Nanobody design against rat profilin-3

The target was profilin-3 from Rattus norvegicus: MGDWKGYISAVLRDQRIDDVAIVGHSDNRCVWASRPGGLLAAISPQEVGVLTGPDRHTFLQTGLSVAGRRCCVIRDYLLAEGDGVLDARTKGLDGRAICVGHTPRALLVLMGRRGVHGGILNKTVHDLIGGLREQCS

The starting nanobody, numbered sequentially along its chain, was: ELQLVESGGGLVQAGGSLTVSCAASGFTSDALRSHWSRQAPGKERELVATIYMFGGTKYADTVKGRFTISRDNAKNTLYLQMNSLKPEDTAMYYCARVEGVGPDGDYWGQGTQVTVSG

In silico complex, binder last:
């Protein structure tokens, strides 16, 4: 297993990204690594269950939670072959883009800084999960 | 000061082998990925091989089975082993480090010339 601390640091060098977490979705639905002091460290197993669950329709109507924050789901291809990304945005005045990428071992979750468009995060997550899927660990 | 310096290029006969190296200095953290690209005269720069932070690799179809990317993290050096070289492999070979996401995260070396006669 690689050093997730270095990976987290490398992702956060982009000033458009506020937070990042690596989250298990199979045997252990816990946050494996995240920004120290970051909000995404609070992602719960229950939230992972909703994100990766078989019901792909209810949250399009009612939203879902990420790290205790209510989100609107913009677009869901998280479990789709050839894609693997879900786009969301937190509700309220401080709406932040959130983007979730699926790999066989873990989810990659990014949160954008205030004002950052979801499209930027979507492109970023696609690039990152492509790299993670190529890695041996 | 952040630097990438390629070396090991030269003239080699078709069917021969060559290793090019890329020494990195000044970087304080691991790269998300590193890669070799090449540019032949009159052509666009082409991605050749990539190595990711945790060791995964990917190759252009034109070099699969002949080229191997590797690295030595202790020496902060990236390698490209090129076997079964063809005249079509003649190019300036560049290493790059991707330190972050987005367009401003890439660092490039100056290149090393590989010439395959044959």
């Amino acid at each position: 297993m690689g050093d997730w601390k270095g990976y987290i640091s490398a992702v956060l060098r982009d000033q458009r990204i506020d937070d990042v977490a690596i989250v298990g979705h199979s045997d252990n639905r816990c946050v494996w690594a995240s920004r120290p002091g970051g909000l995404l460290a609070a992602i719960s197993p229950q939230e992972v269950g909703v994100l990766t669950g078989p019901d792909r329709h209810t949250f399009l109507q009612t939203g879902l939670s990420v790290a205790g924050r209510r989100c609107c789901v913009i677009r869901d291809y998280l479990l789709a072959e050839g894609d693997g990304v879900l786009d969301a945005r937190t509700k309220g005045l401080d709406g932040r883009a959130i983007c979730v990428g699926h790999t066989p071992r873990a989810l990659l979750v990014l949160m954008g800084r205030r004002g950052v468009h979801g499209g930027i995060l979507n492109k970023t997550v696609h690039d990152l999960i492509g790299g993670l899927r190529e890695q041996c660990s | 000061e952040l630097q990438l310096v390629e070396s090991g290029g030269g003239l080699v006969q078709a069917g021969g082998s060559l290793t090019v190296s890329c020494a990195a200095s000044g970087f304080t953290s691991d790269a998300l990925r590193s890669h070799w690209s090449r540019q032949a005269p009159g052509k666009e720069r082409e991605l050749v091989a990539t190595i990711y932070m945790f060791g995964g690799t990917k190759y252009a179809d034109t070099v699969k089975g002949r080229f191997t990317i590797s690295r030595d993290n202790a020496k902060n050096t990236l390698y490209l082993q090129m076997n079964s070289l063809k005249p079509e492999d003649t190019a300036m070979y560049y290493c790059a480090r991707v330190e972050g996401v987005g367009p401003d995260g890439d660092y490039w070396g100056q290149g090393t010339q590989v010439t395959v006669s044959g």

All structures and outcomes below are predictions from a structural model and have not been verified by measurement.

The first candidate carried Gly56Lys in the nanobody's CDR2, where the glycine only grazed target Glu134 and Gln135. Predicted binding was essentially unchanged, and the starting design remained the current lead. The lysine lay against target Gln135 and hydrogen-bonded to Ser137, but binder Tyr52 and Phe54 each lost some packing, which may have cancelled the gain.

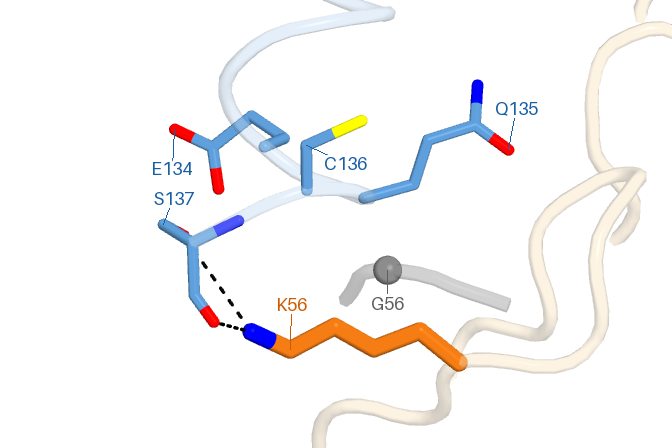
Gly56Lys beside target Glu134, Gln135 and Ser137, with the old side chain in gray, the new one in orange and target residues in blue. These views use one predicted model apiece and draw its polar contacts as dashes; the text follows the consensus of the predictions, so the two can differ.

Gly56Tyr put an aromatic ring at the same position near target Glu134 and Gln135. This candidate was a poorer predicted binder and was dropped. The model could not place it reliably. Since lysine had been tolerated, the difficulty may have been the ring's rigid bulk.

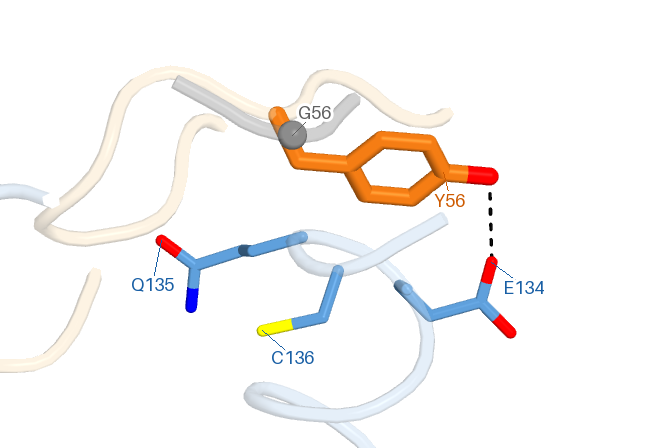
Gly56Tyr with target Glu134, Gln135 and Cys136.

Phe54Arg replaced a CDR2 ring that nestled among target Gly2, Asp3, Trp4, Tyr7, Leu132 and Gln135, its backbone hydrogen-bonded to Gln135. Modelled binding stayed about level, so the current lead stood. Arginine still touched target Trp4 and Gln135 and hydrogen-bonded to the backbones of Met1 and Asp3. These bonds perhaps helped offset the reduced packing and the loss of the binder's bonds to target Arg13.

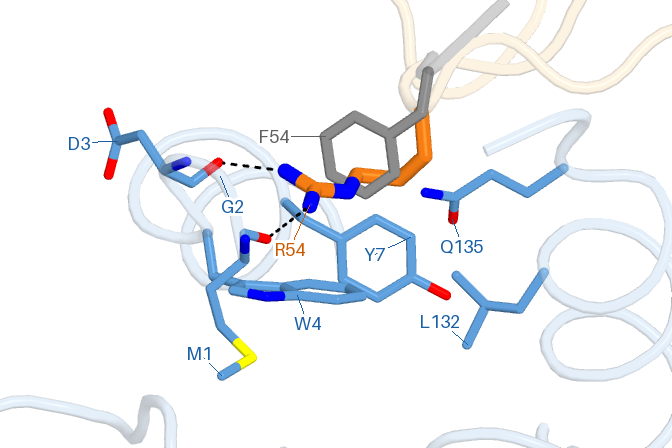
Phe54Arg with target Met1, Asp3, Trp4, Tyr7 and Gln135.

Ser34Met + Tyr52Phe + Asp106Thr changed one residue in each CDR. Only Tyr52, in CDR2, had steady contacts, resting on Gly131, Glu134 and Gln135 of a target helix. The combination was predicted to boost binding slightly and became the current lead. Phenylalanine kept the same partners, and the other two residues still made no lasting contact, leaving the gain unexplained.

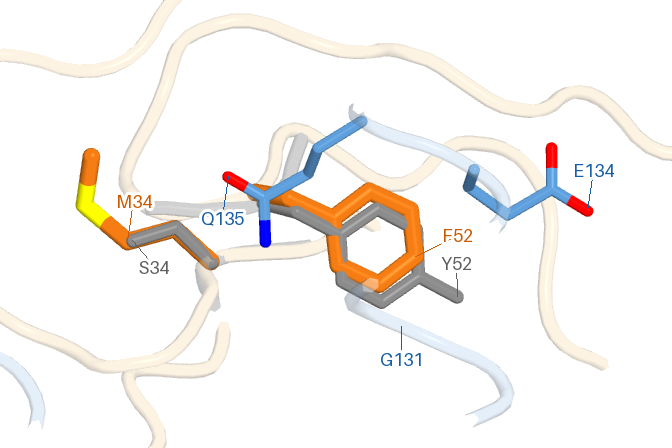
Tyr52Phe and Ser34Met with target Gly131, Glu134 and Gln135.

Met53Thr + Gly100Lys + Val101Tyr altered CDR2 and CDR3. Binder Met53 had leaned on target Gly6 and Tyr7, while in CDR3 Gly100 brushed target Ala10 and Val101 sat against target Asp14, Thr124 and Leu128. The result was a far poorer predicted binder and was discarded. No dependable bound structure emerged. Lost methionine packing or crowding around CDR3 could have been responsible, but the mutations were not tested separately.

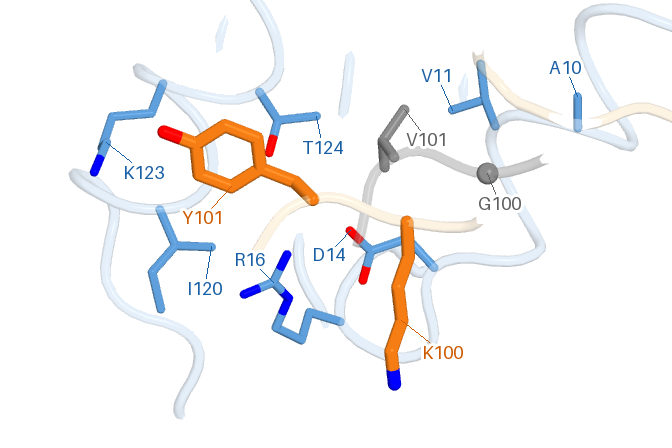
Val101Tyr and Gly100Lys with target Ala10, Val11, Asp14 and Thr124.

Phe52Tyr restored the hydroxyl on the CDR2 ring covering target Gly131, Glu134 and Gln135. A slightly better predicted binder resulted, and it took over as the current lead, retaining Ser34Met and Asp106Thr. The contacts were unchanged and offered no explanation. Both rings appeared to suit the flat surface that a helical glycine leaves exposed, and the earlier gain probably had not come from Tyr52Phe.

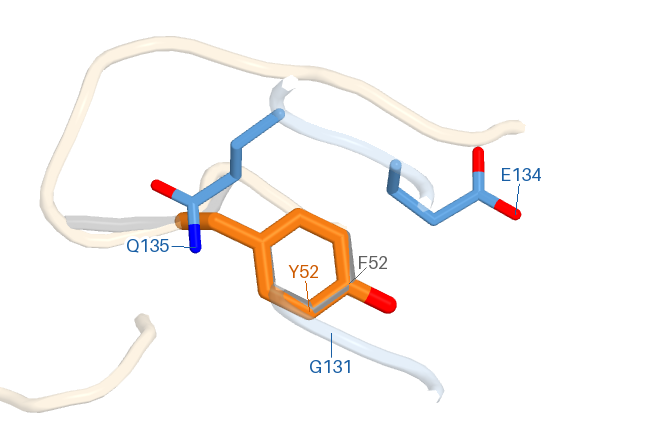
Phe52Tyr against target Gly131, Glu134 and Gln135.

Asp30Trp + Tyr52Leu + Phe54Gln changed a CDR1 residue whose backbone hydrogen-bonded to target Arg13, along with the CDR2 rings lying on the target's Gly131 and Trp4 patches. It was predicted to diminish binding greatly and was set aside. The complex was too uncertain to read contacts from. Removing both aromatic faces was a plausible cause, though the new tryptophan may also have contributed.

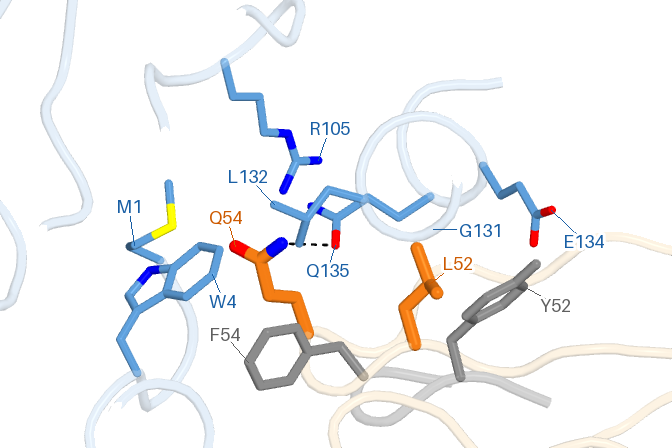
Phe54Gln and Tyr52Leu with target Trp4, Gly131, Glu134 and Gln135.

Phe54Tyr added a hydroxyl to the CDR2 ring surrounded by target Gly2, Asp3, Trp4, Tyr7 and Gln135. This alone made a far poorer predicted binder, and phenylalanine was kept. The model found no convincing binding position. A hydroxyl fixed at the tip of a rigid ring may have lacked room or a partner, whereas the flexible arginine could reach the target's backbone.

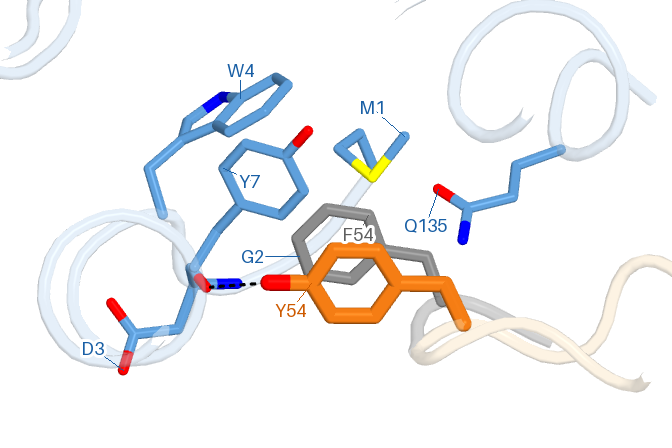
Phe54Tyr among target Gly2, Asp3, Trp4, Tyr7 and Gln135.

Tyr52Val + Phe54Ser + Gly56Asn fell entirely within CDR2. All three original residues bordered target Gln135, with the rings also reaching target Gly131 and Trp4, respectively. Predicted binding was sharply diminished, and the candidate went no further. Its placement was unreliable, but valine and serine would probably have left much of the surface under the rings uncovered. The asparagine's part could not be separated out.

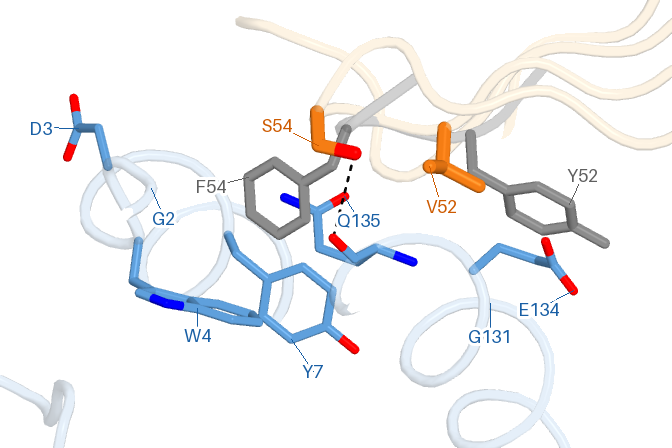
Phe54Ser and Tyr52Val with target Trp4, Tyr7, Gly131 and Gln135.

Asp30Asn + Val98Thr + Val101Leu spanned CDR1 and CDR3. Binder Asp30 had a backbone bond to target Arg13, Val98 had no steady partner, and Val101 touched target Asp14, Thr124 and Leu128. The set was predicted to diminish binding and was not kept. Asparagine preserved the backbone bond, but leucine lost contact with target Asp14. Binder Lys58 also lost a salt bridge to target Glu134, and binder Phe54 its bond to target Gln135, suggesting a small shift of the whole nanobody.

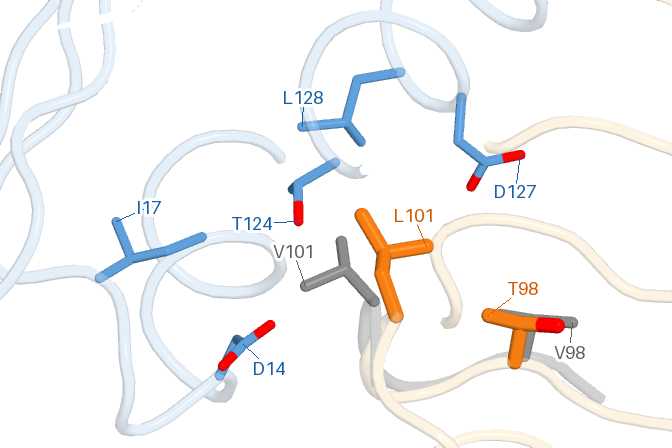
Val101Leu and Val98Thr with target Asp14, Thr124 and Leu128.

Val101Pro changed only the CDR3 valine lodged between target Asp14, Thr124 and Leu128. It was a far better predicted binder and became the current lead. Proline touched target Val11, Asp14 and Thr124, bridging two helices. Its compact nonpolar ring probably fitted this space well and, by restricting the backbone, may have held the loop in its bound shape.

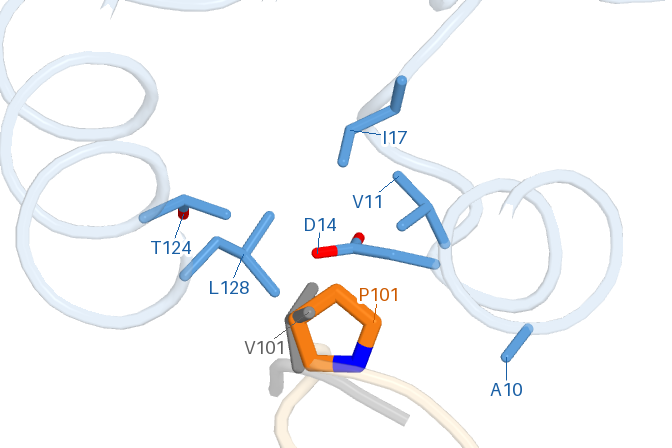
Val101Pro with target Val11, Asp14, Thr124 and Leu128.

Phe54Lys introduced a charged chain where the CDR2 ring contacted target Asp3, Trp4, Tyr7 and Gln135. The mutation was predicted to diminish binding severely and was rejected. No trustworthy arrangement of the complex was found. Charge alone seemed an unlikely cause, since arginine had been tolerated in the starting design. Lysine lacks arginine's flat end group, which may partly stand in for a ring.

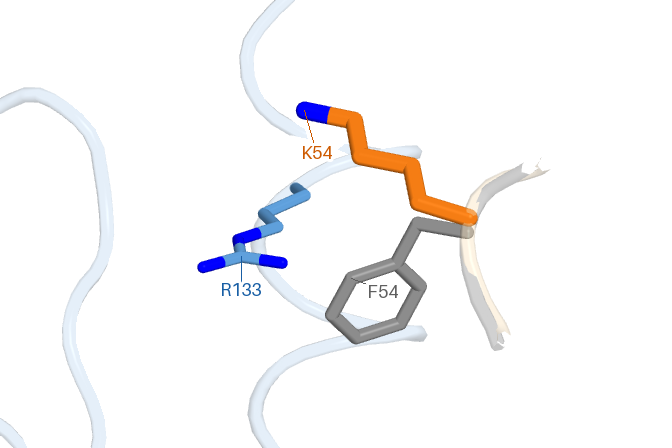
Phe54Lys with target Arg133, the old binder laid onto the new pose.

Glu99Leu + Gly100Ser + Gly102Asn lay in CDR3. Binder Glu99 held target Arg13 through a salt bridge and a backbone hydrogen bond, Gly100 skimmed target Ala10, and the Gly102 backbone bonded to target Asp14. Predicted binding hardly moved, and the current lead was retained. Both backbone bonds survived, serine met target Arg13 and Asp14, and asparagine met target Asp14 and Arg16. The added packing may have balanced the lost salt bridge.

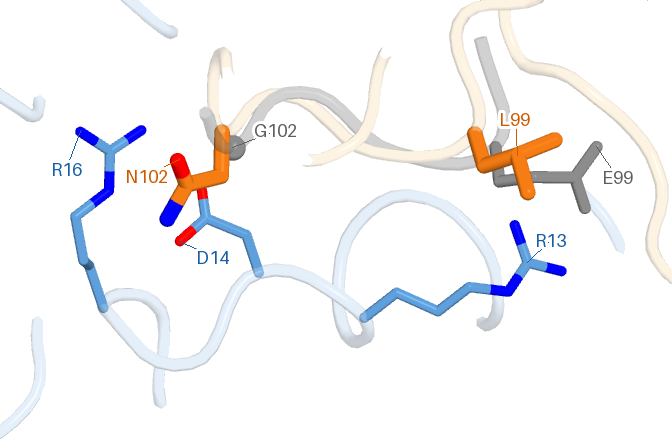
Gly102Asn and Glu99Leu with target Arg13, Asp14 and Arg16.

Leu32Met + Thr57Arg + Glu99Asn involved all three loops. Leu32 in CDR1 rested on target Tyr7, Ala10 and Leu128, Thr57 in CDR2 scarcely reached target Glu134, and Glu99 paired with target Arg13. This candidate, a poorer predicted binder, was dropped. Methionine traded target Tyr7 for Val11, arginine gained no firm contact, and asparagine kept only the backbone bond. Losing the salt bridge with little compensation, or losing the packing on target Tyr7, could have accounted for the decline.

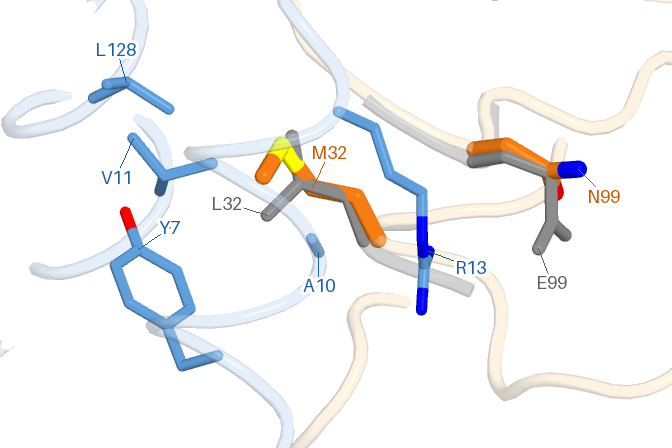
Leu32Met and Glu99Asn with target Tyr7, Ala10, Val11, Arg13 and Leu128.

Asp30Asn + Gly100Ser + Gly105Asp changed the CDR1 residue backbone-bonded to target Arg13 and two CDR3 glycines, the first close to target Ala10 and the second without a steady contact. Together they were predicted to boost binding slightly, giving a new current lead. Target Arg13 gave up its bonds to binder residues 29, 30 and 99, formed a salt bridge with binder Asp105, and lay against binder Glu99 and Ser100. Binder Pro101 added packing on target Leu128 and a backbone bond to target Arg16. This exchange of contacts may explain why the net gain was small.

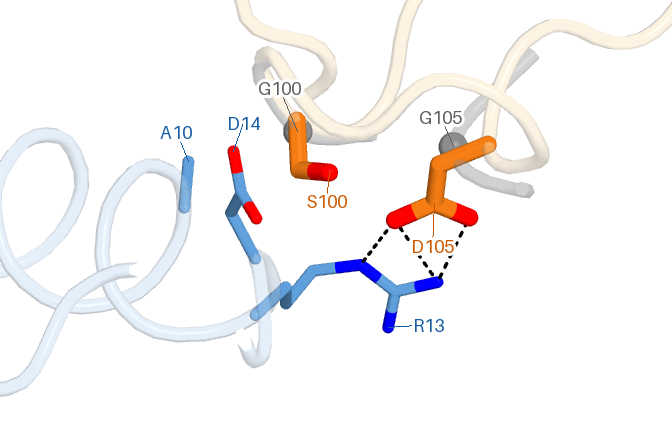
Gly100Ser and Gly105Asp with target Ala10, Arg13 and Asp14.

That candidate was the best overall, a far better predicted binder than the start, with a confidently modelled interface. It carried Asp30Asn + Ser34Met + Gly100Ser + Val101Pro + Gly105Asp + Asp106Thr.

Its sequence was: ELQLVESGGGLVQAGGSLTVSCAASGFTSNALRMHWSRQAPGKERELVATIYMFGGTKYADTVKGRFTISRDNAKNTLYLQMNSLKPEDTAMYYCARVESPGPDDTYWGQGTQVTVSG

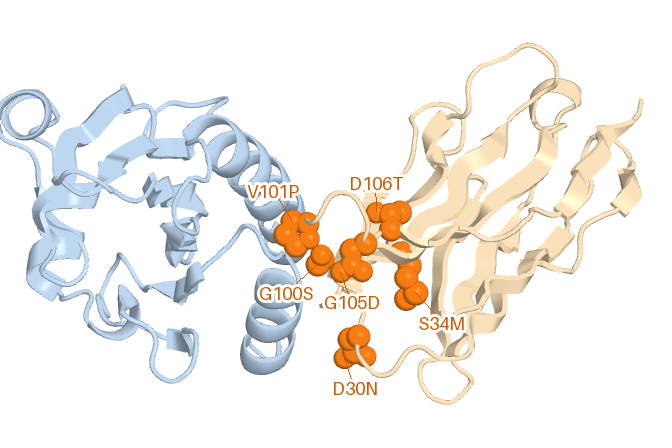
The whole final complex, with the target in pale blue, the binder in pale orange and side chains that differ from the start as orange spheres.

Overall, the predictions favored a binder that covered two target helices with nonpolar side chains. Binder Leu32 and Met53 lay on target Tyr7, an aromatic ring at binder position 52 (tyrosine by a slight margin) covered target Gly131, and binder Phe54 sat between target Trp4 and Gln135. In CDR3, proline at 101 gave the only large gain, and the backbone at 102 bonded to target Asp14. An acidic side chain at binder position 99 or 105 suited target Arg13, although that salt bridge appeared replaceable. The predictions argued against tyrosine or lysine at binder position 54, where only arginine broke even, and against tyrosine at 56. They also disfavored combinations that removed both CDR2 rings or put a larger side chain at 101.